# Tuning a minibinder against a carrier domain-containing protein

The binder covers a largely hydrophobic surface of its target, a carrier domain-containing protein, formed by helices and a loop with charged residues around them.

Target sequence: MSTLSNAANDPIRDYIVQEFLAGEDAEDLTDDFDLIESTVVNSLGLVRLISWISDTYGIPVDDIPLEPAAYRTLADIRDFVGRAAPAVA

Starting 93-residue minibinder: PSRPERRMRRRRIRYRKKLLAAIEAALGAAERLYAEAGDAEVERIIASFRRLIVRIEATPDPNQQELLDLLALYFEYAIGLGAAAERIAAARQ

In silico complex, binder last:
């Protein structure tokens, strides 16, 4: 029972799957999978992703990183979002 | 003029400055790679970064869409440079 609830709360991964992988579950889309080298996310995709992150987490665009490496993997994206998003009290 | 509007404008100008610095750094990296390898794709990327510098310098007070357009071009060229650098490095192995 508890193992089924562990995967339910991954909105960044869900967005990537839905918007860049046509909703197909990608078993090899691990937290360290290179989204940029694989071309899953291209330059226009980064702009769309940035807009979605800004809207979803309340992060002003001017606080969002400029380095493409910040968006290379799911782990990288979660890391900067965790640093930049307002703390929930 | 409202305080939030002046704050947002200042943030965009600050971000533009950061973006210009990132573009200049990427241009420098591309120029060093070209001096090393003479690669034609790197030469085209250099030209693209130079045009982007001209465009961003012509936009001292960008609105949000202008800033995002500049950012999208920067990402395109920076990703291309990284791929070219890896290709060149692999050819030397």
């Amino acid at each position: 029972m508890s193992t089924l609830s562990n995967a339910a709360n991954d909105p960044i991964r869900d967005y990537i799957v839905q918007e860049f992988l046509a909703g197909e579950d990608a078993e090899d889309l691990t937290d360290d999978f290179d989204l940029i080298e694989s071309t899953v996310v291209n330059s226009l995709g980064l702009v769309r992703l940035i807009s979605w992150i800004s809207d979803t987490y309340g992060i002003p665009v001017d606080d969002i990183p400029l380095e493409p490496a910040a968006y290379r993997t799911l782990a990288d994206i979660r890391d900067f979002v965790g640093r930049a998003a307002p703390a929930v009290a | 003029p409202s305080r939030p509007e002046r704050r947002m404008r200042r943030r965009r100008i600050r971000y533009r400055k950061k973006l210009l610095a990132a573009i200049e750094a990427a241009l420098g990296a591309a120029e060093r790679l070209y001096a090393e390898a003479g690669d034609a794709e790197v030469e085209r990327i250099i030209a693209s970064f130079r045009r982007l510098i001209v465009r961003i310098e012509a936009t001292p007070d960008p609105n949000q869409q202008e800033l995002l357009d500049l950012l999208a071009l920067y990402f395109e060229y920076a990703i291309g440079l990284g791929a070219a650098a890896e290709r060149i490095a692999a050819a030397r192995q």

Initially, binder Tyr15, Lys18, Leu19 and Ala22 in helix 1 gather around target Leu66. In helix 3, Tyr74 joins them, Phe75 meets target Ser43, Leu46, Ile50, Leu66 and Pro68, and binder Ala78 and Ile79 also rest on Pro68. All structures and outcomes here come from a model's assessment of the interface rather than from measurement. Mutations always refer to the binder, and each round builds on and is compared with the running best.

## Round 1

Together, p.Arg12Ser, p.Leu71Pro and p.Phe75Tyr are predicted to be deleterious. Tyr75 keeps the old ring contacts and adds target Val47 and a hydrogen bond to the target's Leu66 backbone, while position 12 has no stable partner. Proline may strain helix 3, but its effect is not isolated.

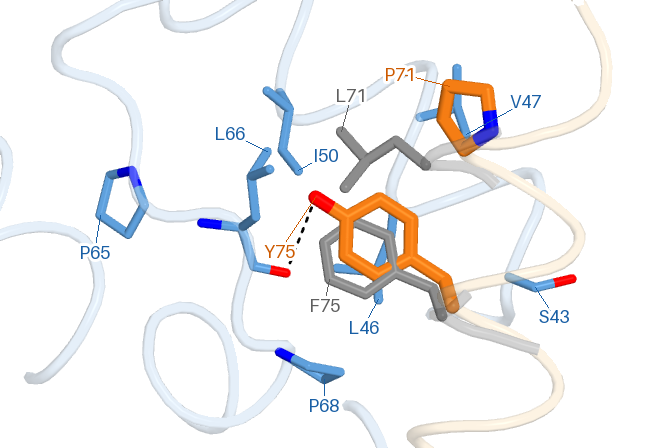
p.Phe75Tyr and p.Leu71Pro (old side chains gray, new orange) beside target Val47, Ile50 and Leu66 (blue). The close-ups each come from a single predicted structure, whose polar contacts are dashed; the text follows the consensus of the predictions, so the two can differ.

## Round 2

p.Lys18Ala is predicted to be neutral and is not kept. Shortening this helix 1 side chain nearly removes its contact with target Leu66, suggesting that contact contributes little.

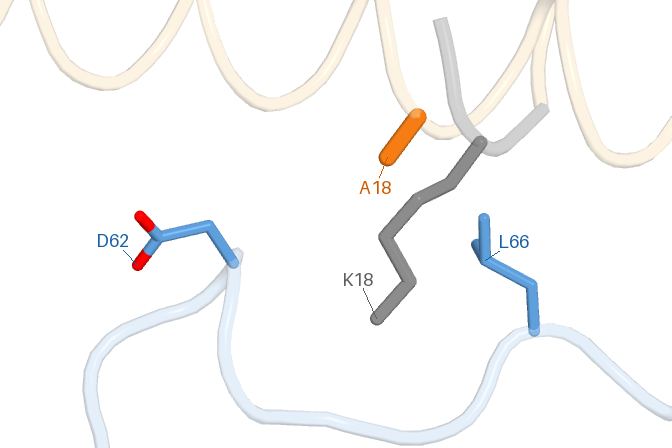
p.Lys18Ala with target Asp62 and Leu66.

## Round 3

With p.Arg11Ile, p.Phe75Glu and p.Ile79Leu, the design is predicted to bind far more weakly. It cannot be placed reliably, so its contacts are unknown. Phe75 faced mostly nonpolar residues, where burying a carboxylate would probably be costly.

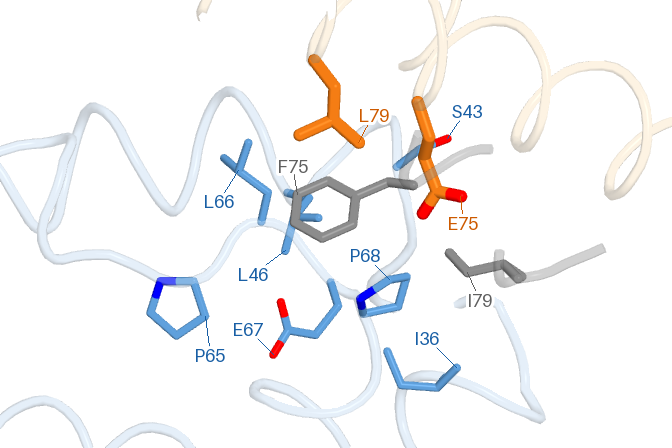
p.Phe75Glu and p.Ile79Leu with target Ile36, Leu46 and Pro68.

## Round 4

The prediction for p.Leu71Trp is neutral, so leucine stays. Leu71 only grazes target Leu66, whereas tryptophan lies against both Val47 and Leu66, and helix 1 gains contacts too. There seems to be room for bulk, without a reward for it.

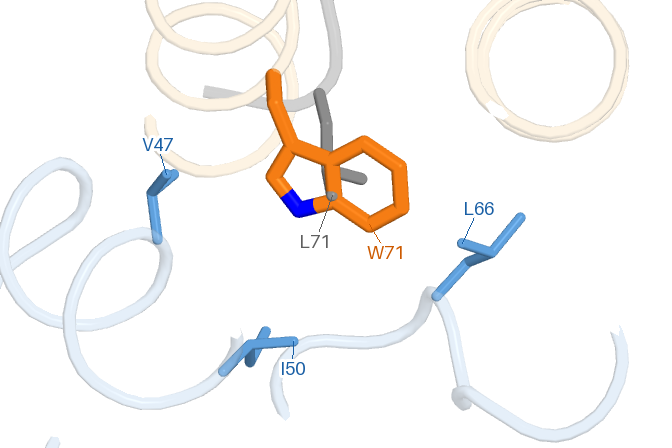
p.Leu71Trp beside target Val47, Ile50 and Leu66.

## Round 5

On its own, p.Glu76Ile is predicted to weaken binding. Glu76, in helix 3, merely brushes target Ser43, and the variant has no dependable pose. The contacts do not explain the loss.

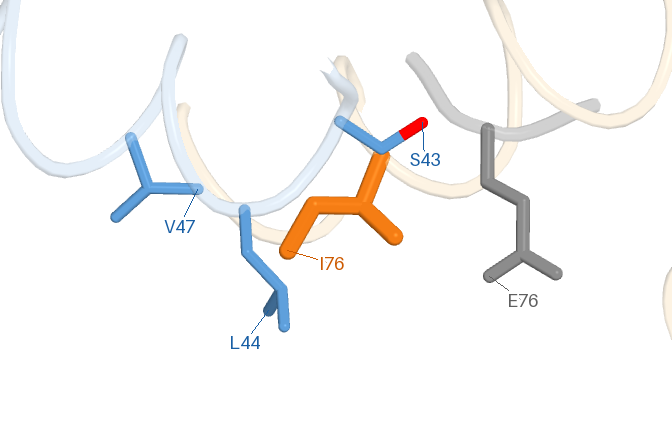
p.Glu76Ile near target Ser43, Leu44 and Val47.

## Round 6

Combining p.Tyr15Phe, p.Leu71Ile and p.Ala72Gly leaves predicted binding about the same, and none is retained. Phe15 keeps target Leu66 and adds Val61 and Asp62, while binder positions 71 and 72 remain marginal. The tyrosine hydroxyl appears dispensable here.

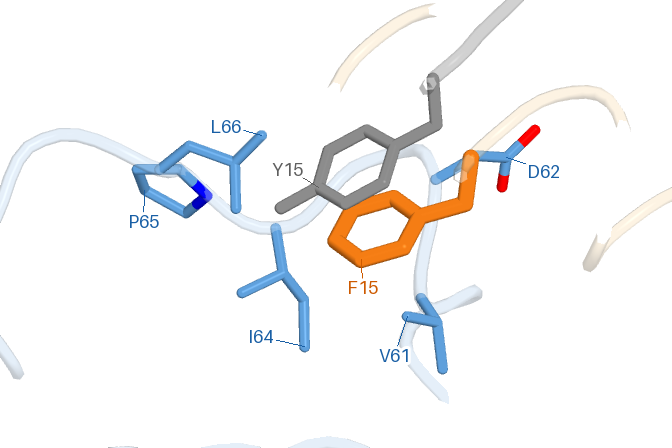
p.Tyr15Phe with target Val61, Asp62 and Leu66.

## Round 7

The set p.Tyr15Asp, p.Glu76Asn and p.Ile79Lys is predicted to be strongly deleterious. No trustworthy complex emerges. Tyr15 covered target Leu66, and Ile79 covered target Ile36 and Pro68, so both new charges probably face unsuitable, nonpolar partners.

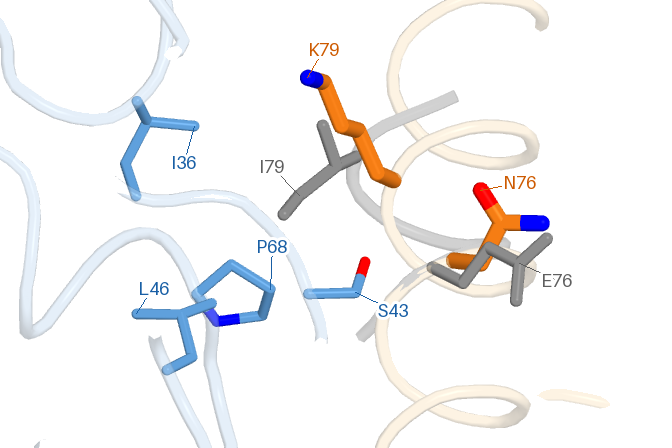
p.Ile79Lys and p.Glu76Asn near target Ile36, Ser43 and Pro68.

## Round 8

Weaker binding is predicted for p.Arg11Tyr, p.Ala72His and p.Phe75Trp. The binder's placement is uncertain. Larger rings at 72 and 75 might crowd the target helix around Ser43, which both original residues approached.

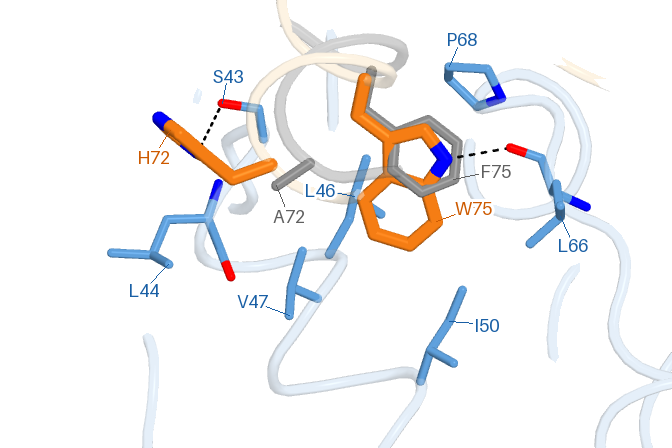
p.Phe75Trp and p.Ala72His with target Ser43, Val47 and Leu66.

## Round 9

p.Leu68Asp is predicted to be strongly beneficial and gives the new running best. In helix 3, leucine skimmed target Val47, and aspartate sits more closely against it. That hardly explains so large a gain, since valine offers a carboxylate no polar side-chain partner.

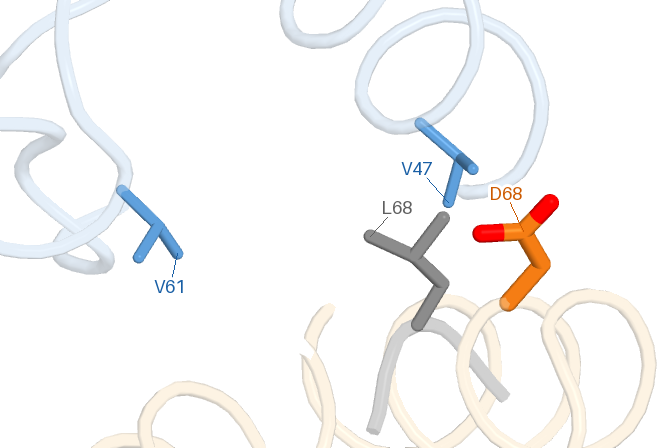
p.Leu68Asp with target Val47 and Val61.

## Round 10

Adding p.Leu19Phe, p.Ala78Met and p.Ile79Asn is predicted to weaken binding greatly. Phe19 and Met78 retain their respective target partners, Leu66 and Pro68, but Asn79 only grazes target Ile36 and Pro68. Binder Arg14 also loses its salt bridge to target Asp62. Giving up hydrophobic cover at 79 is a plausible contributor.

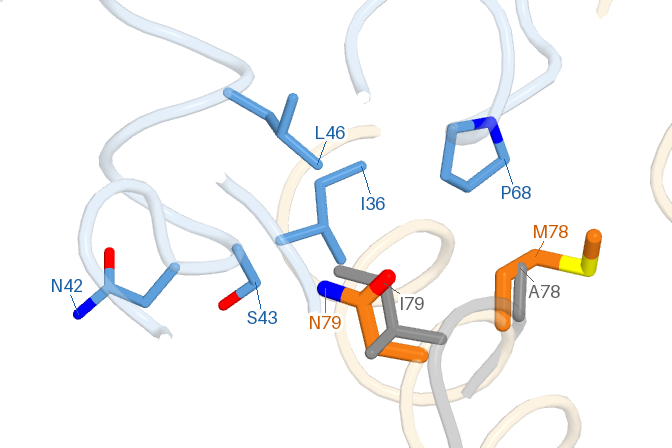
p.Ile79Asn and p.Ala78Met beside target Ile36 and Pro68.

## Round 11

The helix 1 mutations p.Arg11Val, p.Tyr15Val and p.Leu19Met are predicted to be deleterious. Val11 adds target Ser51, Val15 trades target Val61 for Ile50, and Met19 nearly leaves target Leu66. The binder shifts, and its Asp68 and Leu71 come off target Val47. New contacts, including binder Arg7 pairing with target Asp55, apparently do not compensate.

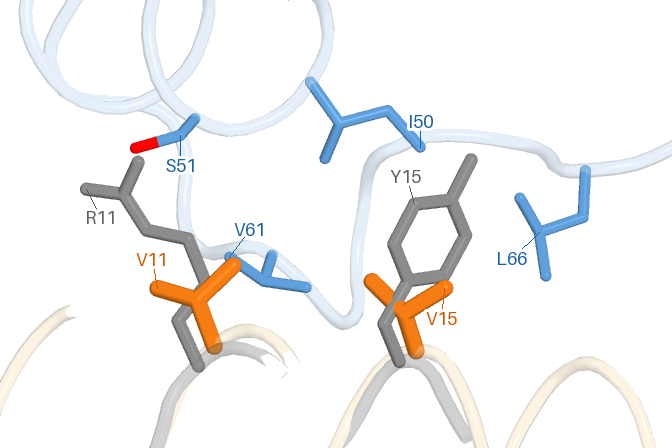
p.Tyr15Val and p.Arg11Val near target Ile50, Ser51 and Val61, with the old binder overlaid on the new pose.

## Round 12

A variant carrying p.Arg14Met, p.Phe75Tyr and p.Glu76Gly is predicted to bind much more weakly. Methionine cannot keep the salt bridge to target Asp62. Binder Tyr75 gains a hydrogen bond to the target's Leu66 backbone, but binder Tyr74 loses its own. Glycine may also loosen helix 3.

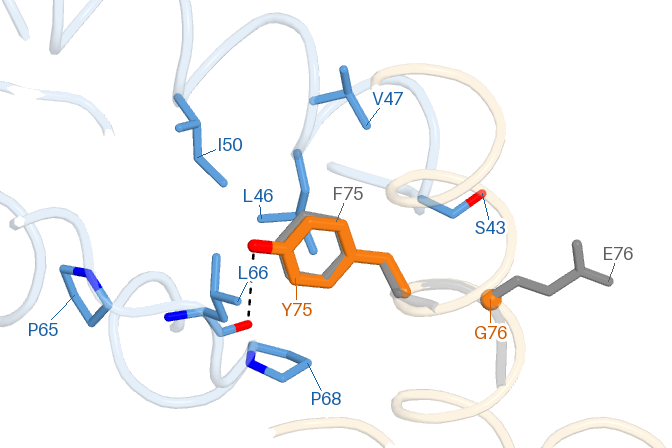
p.Phe75Tyr and p.Glu76Gly with target Ser43, Ile50 and Leu66.

## Round 13

Predicted binding weakens with p.Tyr15Leu, p.Gln64Leu and p.Tyr74Phe. Lacking a hydroxyl, Phe74 loses the backbone hydrogen bond and most contact with target Leu66. The pose moves, bringing binder Leu15 and Leu64 onto target Val47 while binder Phe75 leaves target Ser43 and Ile50. The new packing seems a poor exchange.

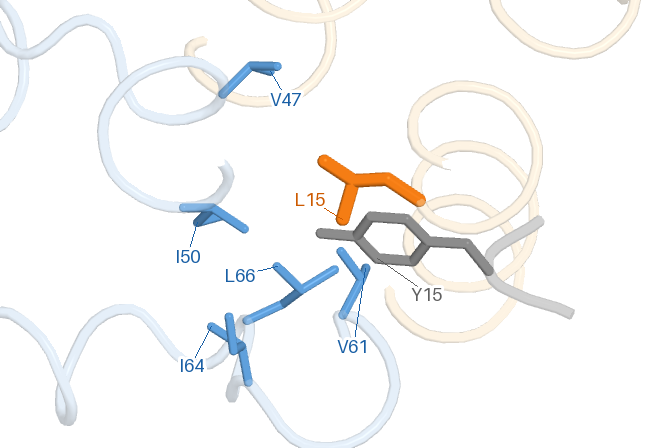
p.Tyr15Leu with target Val47, Val61 and Leu66.

## Round 14

With p.Ala21Gly, p.Ala25Lys and p.Glu76Lys, the design is predicted to bind more tightly and becomes the running best. Lys25 reaches from helix 1 to form a salt bridge with target Glu67, where alanine had no partner. This is the likeliest contributor, though not isolated, since Gly21 makes no lasting contact and Lys76 only brushes target Ser43. The gain comes despite binder Arg14 losing its salt bridge and Phe75 leaving target Pro68.

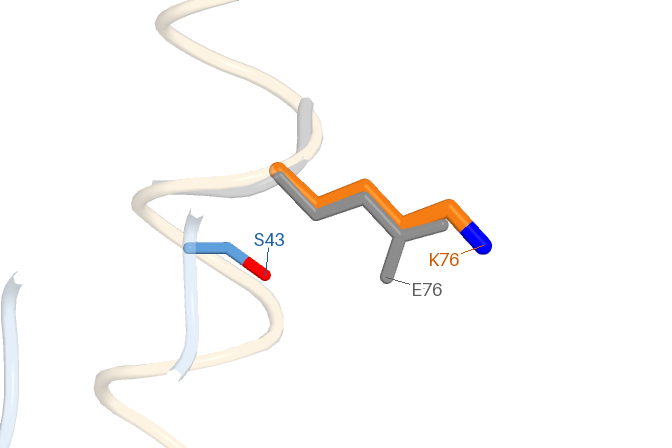
p.Glu76Lys near target Ser43.

## Round 15

The combination p.Lys18Arg, p.Ala72Pro and p.Phe75Tyr is predicted to be strongly deleterious. Arg18 and Tyr75 add hydrogen bonds to the target backbone, and Pro72 meets target Leu44 and Val47. However, binder Arg11 loses target Ser54 and Val61, and binder Leu19 loses target Leu66. Proline may again disturb helix 3.

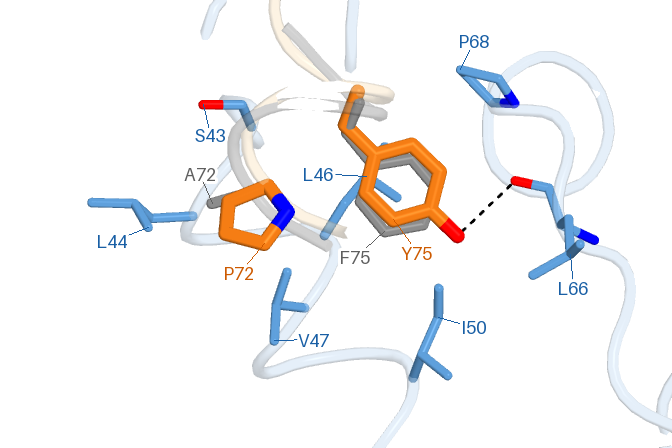
p.Phe75Tyr and p.Ala72Pro beside target Leu44, Val47 and Leu66.

## Round 16

Far weaker binding is predicted for p.Arg11Leu, p.Arg14His and p.Asp68Leu. Leu11 forfeits the hydrogen bond to target Ser54, while His14 keeps target Val61 and hydrogen-bonds to Asp62. Leu68 still contacts target Val47, yet round 9 suggests this reversion accounts for part of the loss.

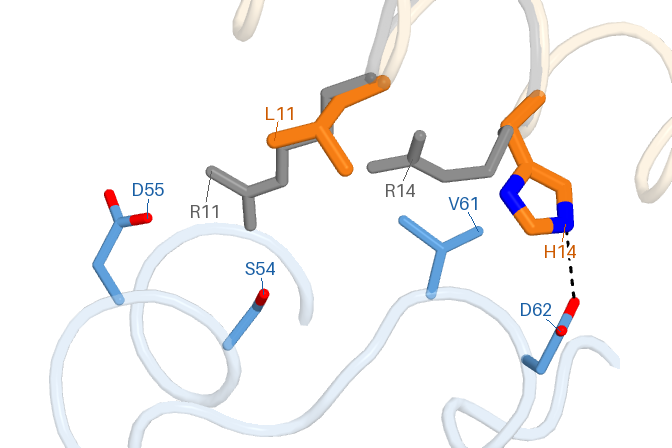
p.Arg14His and p.Arg11Leu with target Ser54, Val61 and Asp62.

## Round 17

Together, p.Tyr15His, p.Lys18Val and p.Lys76Glu are predicted to be beneficial and are kept. His15 retains target Val61 but releases Leu66. Val18 rests on target Asp62, giving up lysine's backbone hydrogen bonds, and Glu76 remains peripheral. Binder Arg14 regains its salt bridge to target Asp62, and binder Leu71 reaches target Ile50, perhaps because smaller neighbors let them settle.

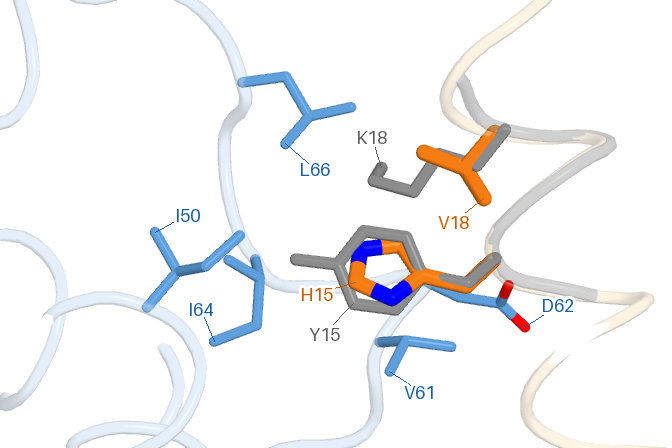
p.Lys18Val and p.Tyr15His near target Val61, Asp62 and Leu66.

## What this target wants

The best design overall comes from round 17 and is predicted to bind far more tightly than the start, with a confidently modelled interface. It carries p.Tyr15His, p.Lys18Val, p.Ala21Gly, p.Ala25Lys and p.Leu68Asp.

Final sequence: PSRPERRMRRRRIRHRKVLLGAIEKALGAAERLYAEAGDAEVERIIASFRRLIVRIEATPDPNQQELDDLLALYFEYAIGLGAAAERIAAARQ

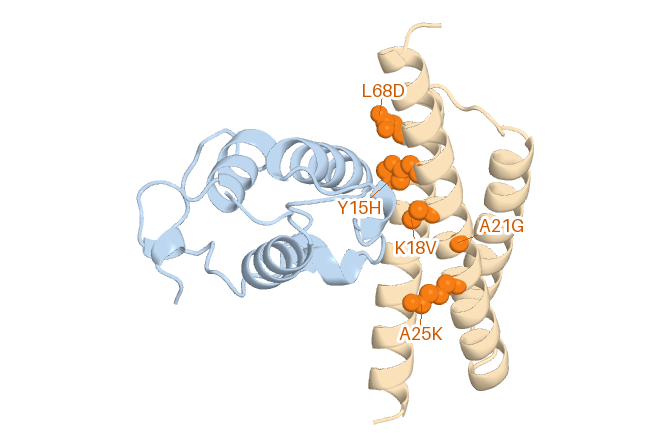
The final complex, with the target pale blue, the binder pale orange and side chains differing from the start as orange spheres.

The predictions favor a hydrophobic center: binder Phe75 and Leu71 over target Val47, Ile50 and Leu66, binder Leu19 and Ala22 against that same leucine, and binder Ala78 and Ile79 over target Pro68. Binder Tyr74 adds a hydrogen bond to the loop backbone.

Around this center, the favored design uses complementary polar groups, pairing binder Arg11, Arg14, Lys25 and Glu86 with target Ser54, Asp62, Glu67 and Arg72, respectively. Aspartate over leucine at binder position 68 is the clearest single preference, although its mechanism is unclear. Positions 15 and 18 can accept smaller side chains.

The predictions disfavor isoleucine at 76. They also argue against proline in helix 3, replacing Phe75, and polar or charged residues at 79, though these cautions rest on combined mutations.